# Nanobody Substitutions Against a DUF5666 Domain-Containing Protein

The target is a DUF5666 domain-containing protein from Thermodesulfobacteriota.

Target sequence: MTGLFFLAALCALCPGGRPAWASGDDIRPIRTGVSVSGVVQDDYTEGLLLAADDGTVYLVITPEEVTLEEEEAFHSKNRGTRVTFMGDVYQDEEGSLSLFVKSLP

Starting nanobody, numbered sequentially along the chain: QVQLQESGGGLVQSGGSLRLSCAASRNSFRPYSWGWYRQAPGNQRELVASIRGKGITNYVDSVKGRFTISRDIAENTVYLQMNSLNPEDTAVYYCKGIFAQEYRLKAYWGKGTQVTVSS

Here is the predicted structure of the unmutated complex.
């Protein structure tokens, strides 16, 4: 009842042979490499929102190197204006849409 | 690598309250989204509450009005305030963080914390 039984109980034996928390699980975008144009919303209480020309509202997600302060500055400068973002579209379990951009334009 | 650390679970009587916390490791970037999930014995893991952006929240119907998800952006920590607990809330609670890394979104999970609600 020794080592073999405990190896199966350790998360280190999860699919892929590494702990589930070690590298994160990739989330698949539903569309890649899209250009989305729309109006940056005035209201920032829910985050950086883009109302696209087709009526879809996206939560804009910025890359890891963009600080919260940089995002806030971008919003302050661009709210109410038309902007074009390039990025990938994600949808969460509740069906809400987000646009992951490579950089703030 | 991101590490998520849960705390605040335990044993509580029906009608009681608990507050769960989950902190991301100090060198992590901020997640775009947090979620709390639970798994009772014999059941699949289910979403309980989520928070994304600056404060867009969602809750499963069975906890609306009783549970509140919140976060501290500066401490990179998410919370679940659980009020009016009943035995059906007994489960292992897991936090999930979604991070923008390596030009994609990645999900990380905590190890879980047990919540037991006695009658």

The structures here are computed, and the direction in which each mutant shifts binding is likewise a computational prediction that no measurement has confirmed.

## Phe29→Tyr / Gly55→Pro

The first mutant changes two binder loops: Phe29→Tyr in CDR1 and Gly55→Pro in CDR2. Predicted affinity falls relative to the starting design, which remains the incumbent. Phe29 lies against the target's Glu64, and Tyr29 does the same. Position 55 has no steady target contact before or after. The losses are elsewhere: binder Arg52 gives up its salt bridge with target Asp92 and its hydrogen bond to Ser96, and binder Tyr37 leaves Glu93. A new contact between binder Tyr103 and target Lys102 does not make up for this in the prediction. Losing a charge pair plausibly contributes, but the two substitutions cannot be separated.

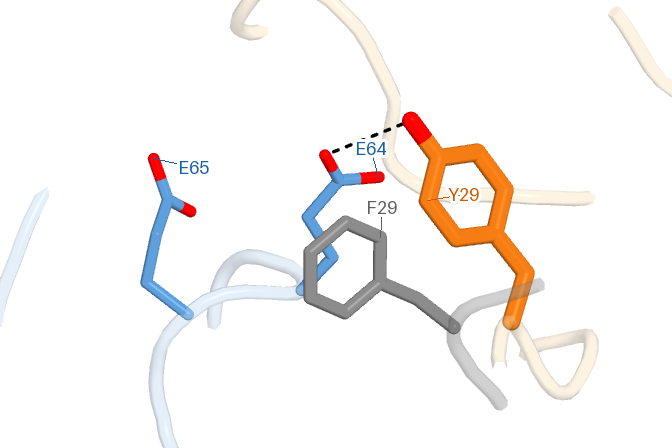
Phe29→Tyr beside the target's Glu64 and Glu65, with the old side chain gray, the new one orange and the target residues blue. In every panel, a dashed line is a polar contact in that particular model; some don't hold up in repeat predictions, and the text doesn't count them.

## Phe29→Pro

This mutant replaces the same CDR1 phenylalanine with proline, alone. Predicted binding is greatly improved, and Pro29 is carried forward in the new incumbent. The direct contact actually shrinks: Phe29 rests on target Glu64, while Pro29 only grazes it. The gains come from neighbors. Binder Arg30 forms a salt bridge with target Glu71, and binder Arg52 now reaches the backbone of Leu97 and lies against Ser96, though it loses its earlier hydrogen bond to Ser96. One inference is that rigid proline favors a loop shape that suits the nearby arginines.

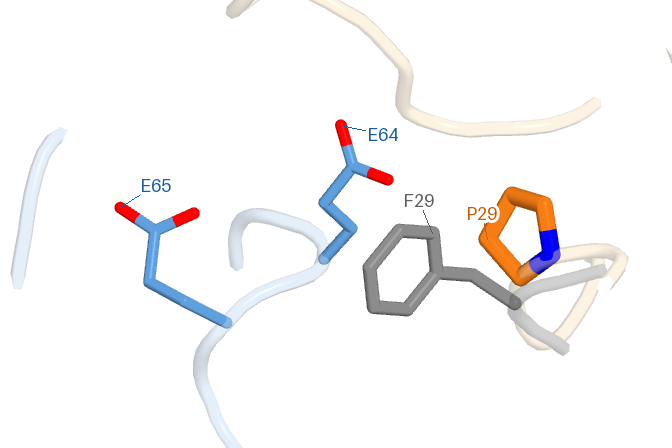
Phe29→Pro beside the target's Glu64 and Glu65.

## Gly55→Asp / Tyr103→Asn

Two substitutions are made together here, Gly55→Asp in CDR2 and Tyr103→Asn in CDR3. Predicted affinity is essentially unchanged, so the incumbent stays. Gly55 merely brushes target Thr45 and Glu46; Asp55 places a negative charge near the negative Glu46, which should be unfavorable. Tyr103 touches target Pro63, Glu65 and Lys102 and hydrogen-bonds to Glu65, whereas Asn103 keeps only a marginal contact with Phe100. Binder Leu105 also loses its contact with Phe100 but gains a backbone hydrogen bond to Tyr90, and binder Lys54 settles against Thr45. The contacts do not explain why the sum is neutral; gains may offset losses.

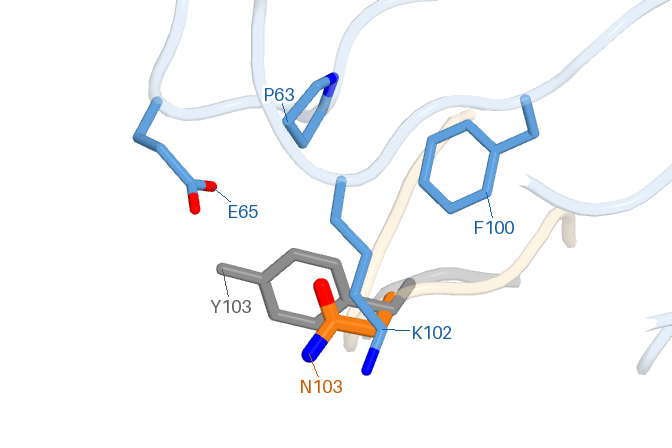
Tyr103→Asn near the target's Pro63, Glu65, Phe100 and Lys102.

## Leu105→Phe

Leu105, in the CDR3 loop, becomes phenylalanine. The substitution is predicted to be severely harmful, and the incumbent is kept. In the incumbent, Leu105 pairs backbone to backbone with target Ile27 and nestles among Ile27, Ile61, Tyr90 and Phe100, a largely nonpolar setting. The mutant has no reliably modelled placement, so its contacts cannot be compared. Phenylalanine is also nonpolar, which suggests that its larger size, rather than its polarity, is the difficulty.

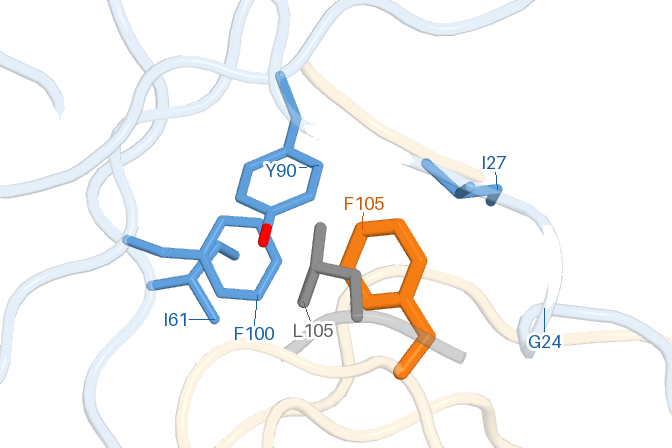
Leu105→Phe near the target's Gly24, Ile27, Ile61, Tyr90 and Phe100.

## Pro29→Leu

Position 29 in CDR1 is revisited, with leucine replacing the proline. Predicted affinity falls steeply, and Pro29 stays in the incumbent. Leu29 lies more firmly against target Glu64 than Pro29 does, yet the prediction worsens. A nonpolar side chain gains little from a charged carboxylate, and leucine lacks proline's rigidity. Either could matter, but the listed contacts alone do not account for so large a drop.

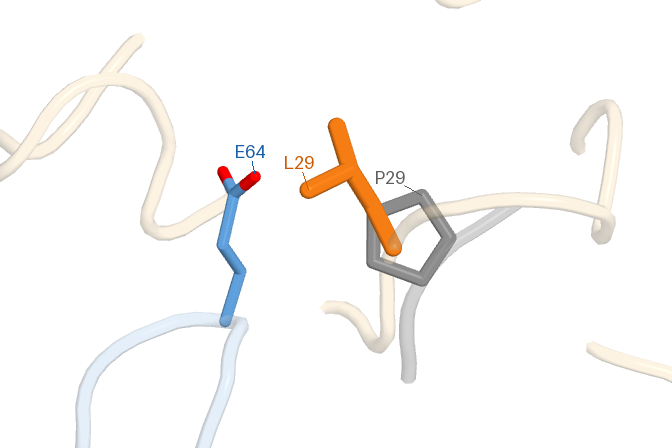
Pro29→Leu beside the target's Glu64.

## Arg30→Val / Ile56→Arg

This mutant removes an arginine from CDR1 with Arg30→Val and adds one to CDR2 with Ile56→Arg. Predicted binding is reduced, and neither substitution is retained. Arg30 rests on target Leu68 and forms a salt bridge with Glu71; Val30 has no steady target contact. Ile56 sits against target Glu46, and Arg56 adds a salt bridge to that residue and a hydrogen bond to Ser96. Binder Glu102 also loses a backbone hydrogen bond to target Glu64. The new charge pair evidently does not offset the other changes in the prediction. Losing the one at position 30 is a plausible cause, though the pair leaves this unproven.

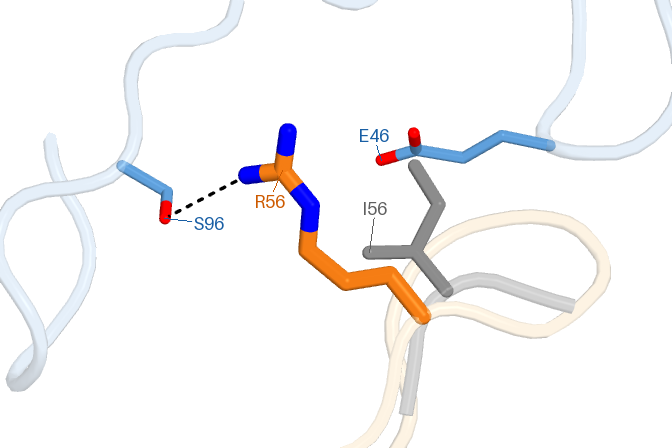
Ile56→Arg near the target's Glu46 and Ser96.

## Arg52→Ala

Arg52 in CDR2 is cut back to alanine. Predicted affinity drops sharply, and the incumbent stands. Arg52 is one of the binder's busiest residues: it forms a salt bridge with target Asp92, hydrogen-bonds to Ser98 and the backbone of Leu97, and lies against Leu59 and Ser96. The alanine mutant has no dependable modelled pose to compare. Still, alanine has neither the charge nor the length to replace those interactions, which is the likely reason for the fall.

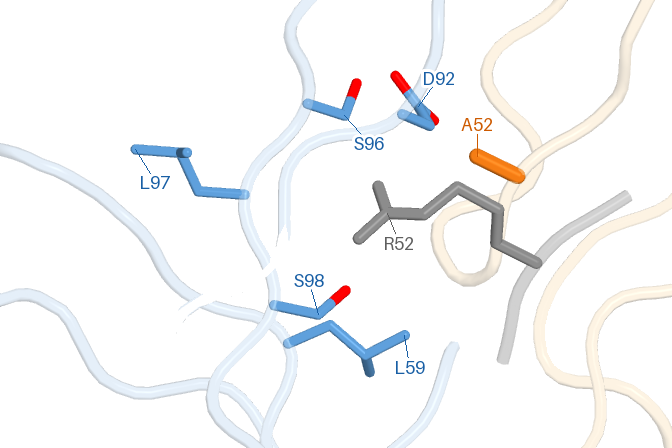
Arg52→Ala near the target's Leu59, Asp92, Ser96, Leu97 and Ser98.

## Lys54→Tyr / Tyr103→Gly

Here a tyrosine appears in CDR2 through Lys54→Tyr, while another disappears from CDR3 through Tyr103→Gly. Predicted binding is improved, and both substitutions are carried forward. Lys54 hydrogen-bonds to the backbone of target Tyr44 and lies along Tyr44, Glu46 and Gly47. Tyr54 keeps those three neighbors, adds Leu68 and hydrogen-bonds to Glu71; the backbone pairing with Glu46 survives the change. Gly103 gives up the contacts of Tyr103 with Pro63, Glu65 and Lys102. Elsewhere, Pro29 now rests on Glu64, and Leu105 gains a backbone hydrogen bond to Tyr90. Tyrosine's broad ring and polar hydroxyl suit this mixed surface, a plausible source of the gain, but the pair does not isolate it.

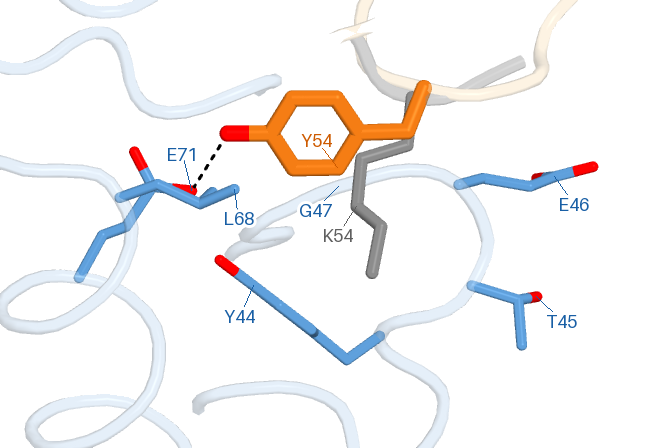
Lys54→Tyr near the target's Tyr44, Thr45, Glu46, Gly47, Leu68 and Glu71.

## Arg104→Lys

In CDR3, Arg104 is exchanged for lysine. The substitution is predicted to be harmless but brings no gain, so Arg104 remains. Both side chains lie against target Asp26 and form a salt bridge with it. Preserving the positive charge probably explains the level result.

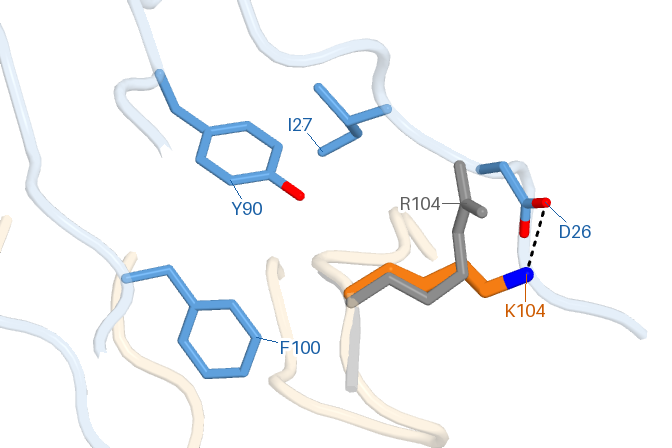
Arg104→Lys near the target's Asp26, Ile27, Tyr90 and Phe100.

## Tyr32→Ser

Tyr32 in CDR1 shrinks to serine. Predicted affinity rises, and Ser32 joins the incumbent. On paper this looks like a loss: Tyr32 contacts target Ile61 and hydrogen-bonds to both the side chain and the backbone of Thr62, whereas Ser32 keeps only the contact with Ile61. In return, binder Ala100 comes to rest on target Pro63. The smaller side chain may relieve crowding and let CDR3 sit closer, though that single new contact hardly proves it.

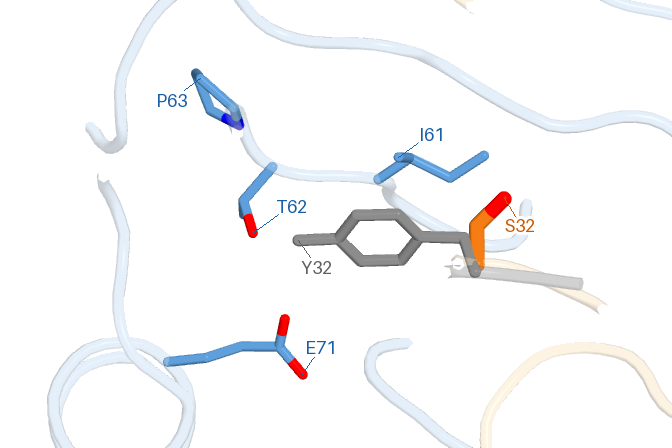
Tyr32→Ser near the target's Ile61, Thr62, Pro63 and Glu71.

## Arg104→Tyr

Position 104 in CDR3 is tested again, this time with tyrosine. Predicted binding is unchanged, and the incumbent keeps its arginine. In the current model Arg104 only skims target Asp26, Tyr90 and Phe100, while Tyr104 lies more squarely against Asp26. The positive charge is gone without a predicted penalty, perhaps because the arginine was making so little contact.

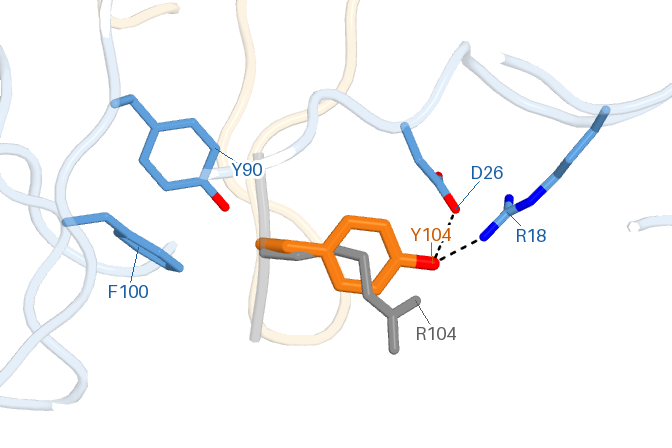
Arg104→Tyr near the target's Arg18, Asp26, Tyr90 and Phe100.

## Gly55→Leu / Asn58→Asp

Both substitutions in this mutant fall in CDR2: Gly55→Leu and Asn58→Asp. Together they leave predicted affinity about level, and neither is adopted. Leu55 turns Gly55's slight touch on target Thr45 and Glu46 into fuller contact. Asn58 hydrogen-bonds to target Glu94; Asp58 remains against that residue but sets one negative charge beside another. Added contact at 55 could be balancing repulsion at 58, but only separate mutants could show it.

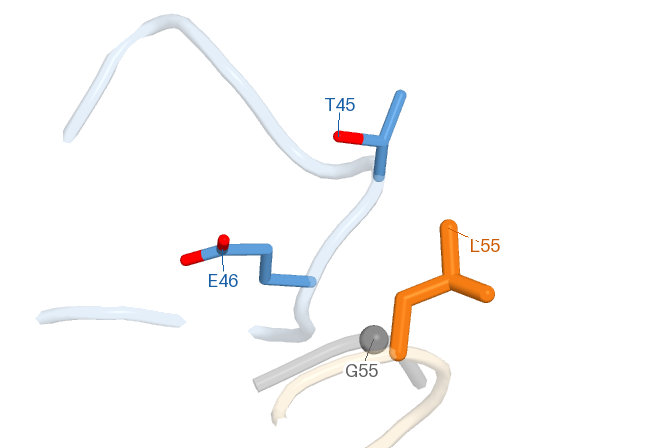
Gly55→Leu near the target's Thr45 and Glu46.

## Leu105→Tyr

Leu105 in CDR3 is now replaced by tyrosine. Predicted affinity falls heavily, and leucine is retained. Tyr105 preserves the backbone pairing with target Ile27 and the contacts with Ile27, Ile61 and Tyr90. It loses Phe100 and the backbone hydrogen bond to Tyr90, and binder Ala100 leaves Pro63. New contacts from binder Arg45 to Trp21, and from Lys106 and Ala107 to Gly24, do not rescue the prediction. As with phenylalanine, a ring larger than leucine seems poorly accommodated here.

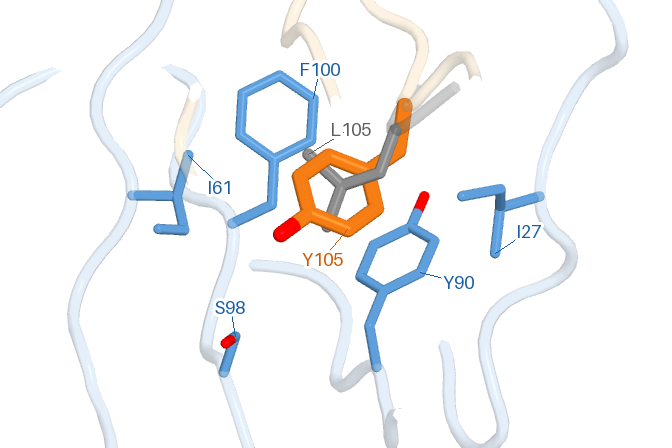
Leu105→Tyr near the target's Ile27, Ile61, Tyr90, Ser98 and Phe100.

## Tyr54→Gly / Tyr108→Arg

This mutant takes away two tyrosines, with Tyr54→Gly in CDR2 and Tyr108→Arg in CDR3. The combination is predicted to be strongly harmful, and both tyrosines stay. Gly54 retains the backbone pairing with target Glu46 but loses every side-chain contact, including the hydrogen bond to Glu71. Tyr108 rests on target Ser23 and Gly24 and hydrogen-bonds to the backbone of Ser23; Arg108 has no steady contact. Arg52's salt bridge with Asp92 and Ala107's contact with Ile27 also vanish. Lost side-chain contact is a reasonable explanation, but it cannot be divided between the two positions.

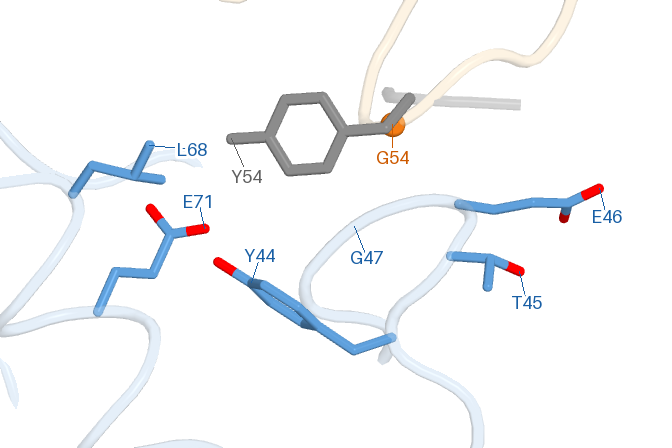
Tyr54→Gly near the target's Tyr44, Thr45, Glu46, Gly47, Leu68 and Glu71.

## Arg52→Gly

Arg52 in CDR2 is changed once more, to glycine. Predicted binding is greatly reduced, and the arginine remains. Gly52 just skims target Asp92 and Glu94, and the whole modelled pose shifts. Binder Tyr54 moves onto Leu49 and Val57, while Pro29 leaves Glu64, Arg30 loses its hydrogen bond to the backbone of Val66, and Leu47 leaves Glu94. Like alanine, glycine cannot supply arginine's charge or reach.

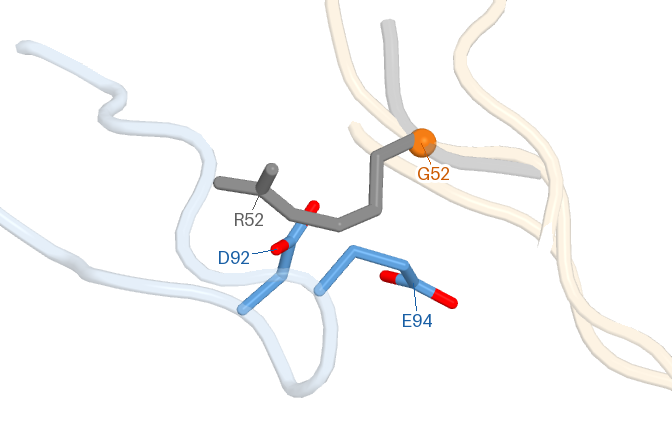
Arg52→Gly near the target's Asp92 and Glu94, with the old binder laid onto the new pose.

## Arg104→Trp

Tryptophan takes the place of Arg104 in CDR3. The substitution is predicted to be neutral, and the incumbent is unchanged. Arg104 makes only glancing contact with target Asp26, Tyr90 and Phe100, whereas Trp104 lies against Asp26 and hydrogen-bonds to it. The extra contact yields no predicted benefit, perhaps because this position contributes little overall.

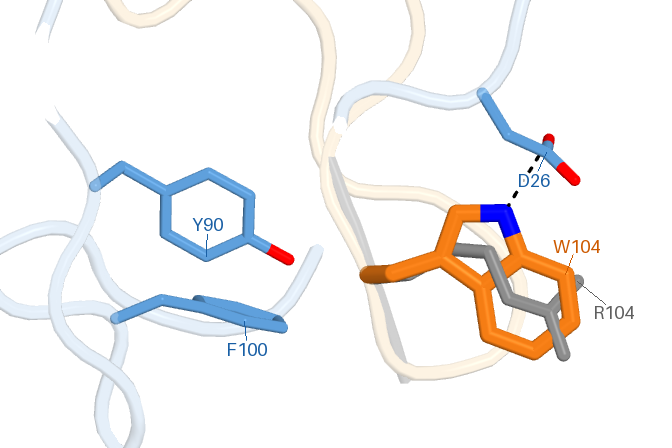
Arg104→Trp near the target's Asp26, Tyr90 and Phe100.

## The overall best design

The best design carries Phe29→Pro, Tyr32→Ser, Lys54→Tyr and Tyr103→Gly. Its predicted affinity is far above that of the starting nanobody, and its interface is modelled with confidence.

Final sequence: QVQLQESGGGLVQSGGSLRLSCAASRNSPRPSSWGWYRQAPGNQRELVASIRGYGITNYVDSVKGRFTISRDIAENTVYLQMNSLNPEDTAVYYCKGIFAQEGRLKAYWGKGTQVTVSS

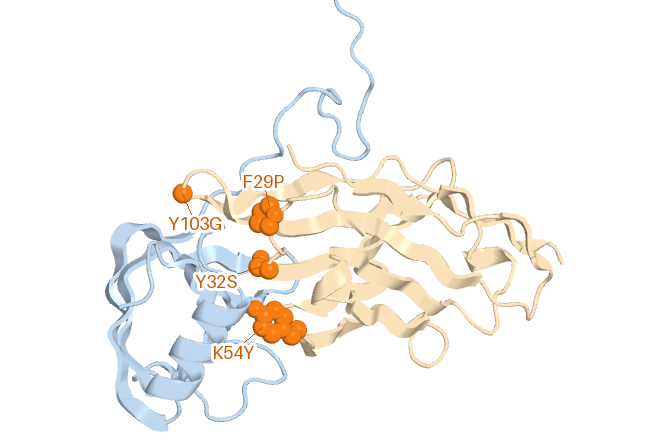
The whole final complex, with the target pale blue, the binder pale orange and the side chains that differ from the start shown as orange spheres.

## What this target wants from a binder

The predictions favor a long, positively charged side chain at binder position 52, facing target Asp92 and the Ser96–Ser98 strand. Alanine and glycine both fail badly there. They also favor leucine at 105, among Ile27, Ile61, Tyr90 and Phe100; avoid the larger aromatic rings of phenylalanine and tyrosine.

In CDR1, proline is favored at 29 over phenylalanine and leucine, and serine at 32 over tyrosine. Arginine at 30 is worth keeping opposite Glu71, although its replacement was tested only alongside another change. In CDR2, tyrosine at 54 looks well matched to the surface from Tyr44 to Gly47 plus Leu68 and Glu71. Tyrosine at 108 likewise appears useful beside Ser23 and Gly24. The evidence for both comes from paired substitutions.

Position 104 is permissive: arginine, lysine, tyrosine and tryptophan are predicted to perform alike. Effort is better spent elsewhere.

Much of the target's surface here is acidic, so adding negative charge offers no clear advantage; the two mutants that did so, each with a second change, were predicted neutral. Finally, more contact is not automatically better. Leu29 touches more than Pro29 and is predicted to be much worse, while Ser32 touches less than Tyr32 and is predicted to be better.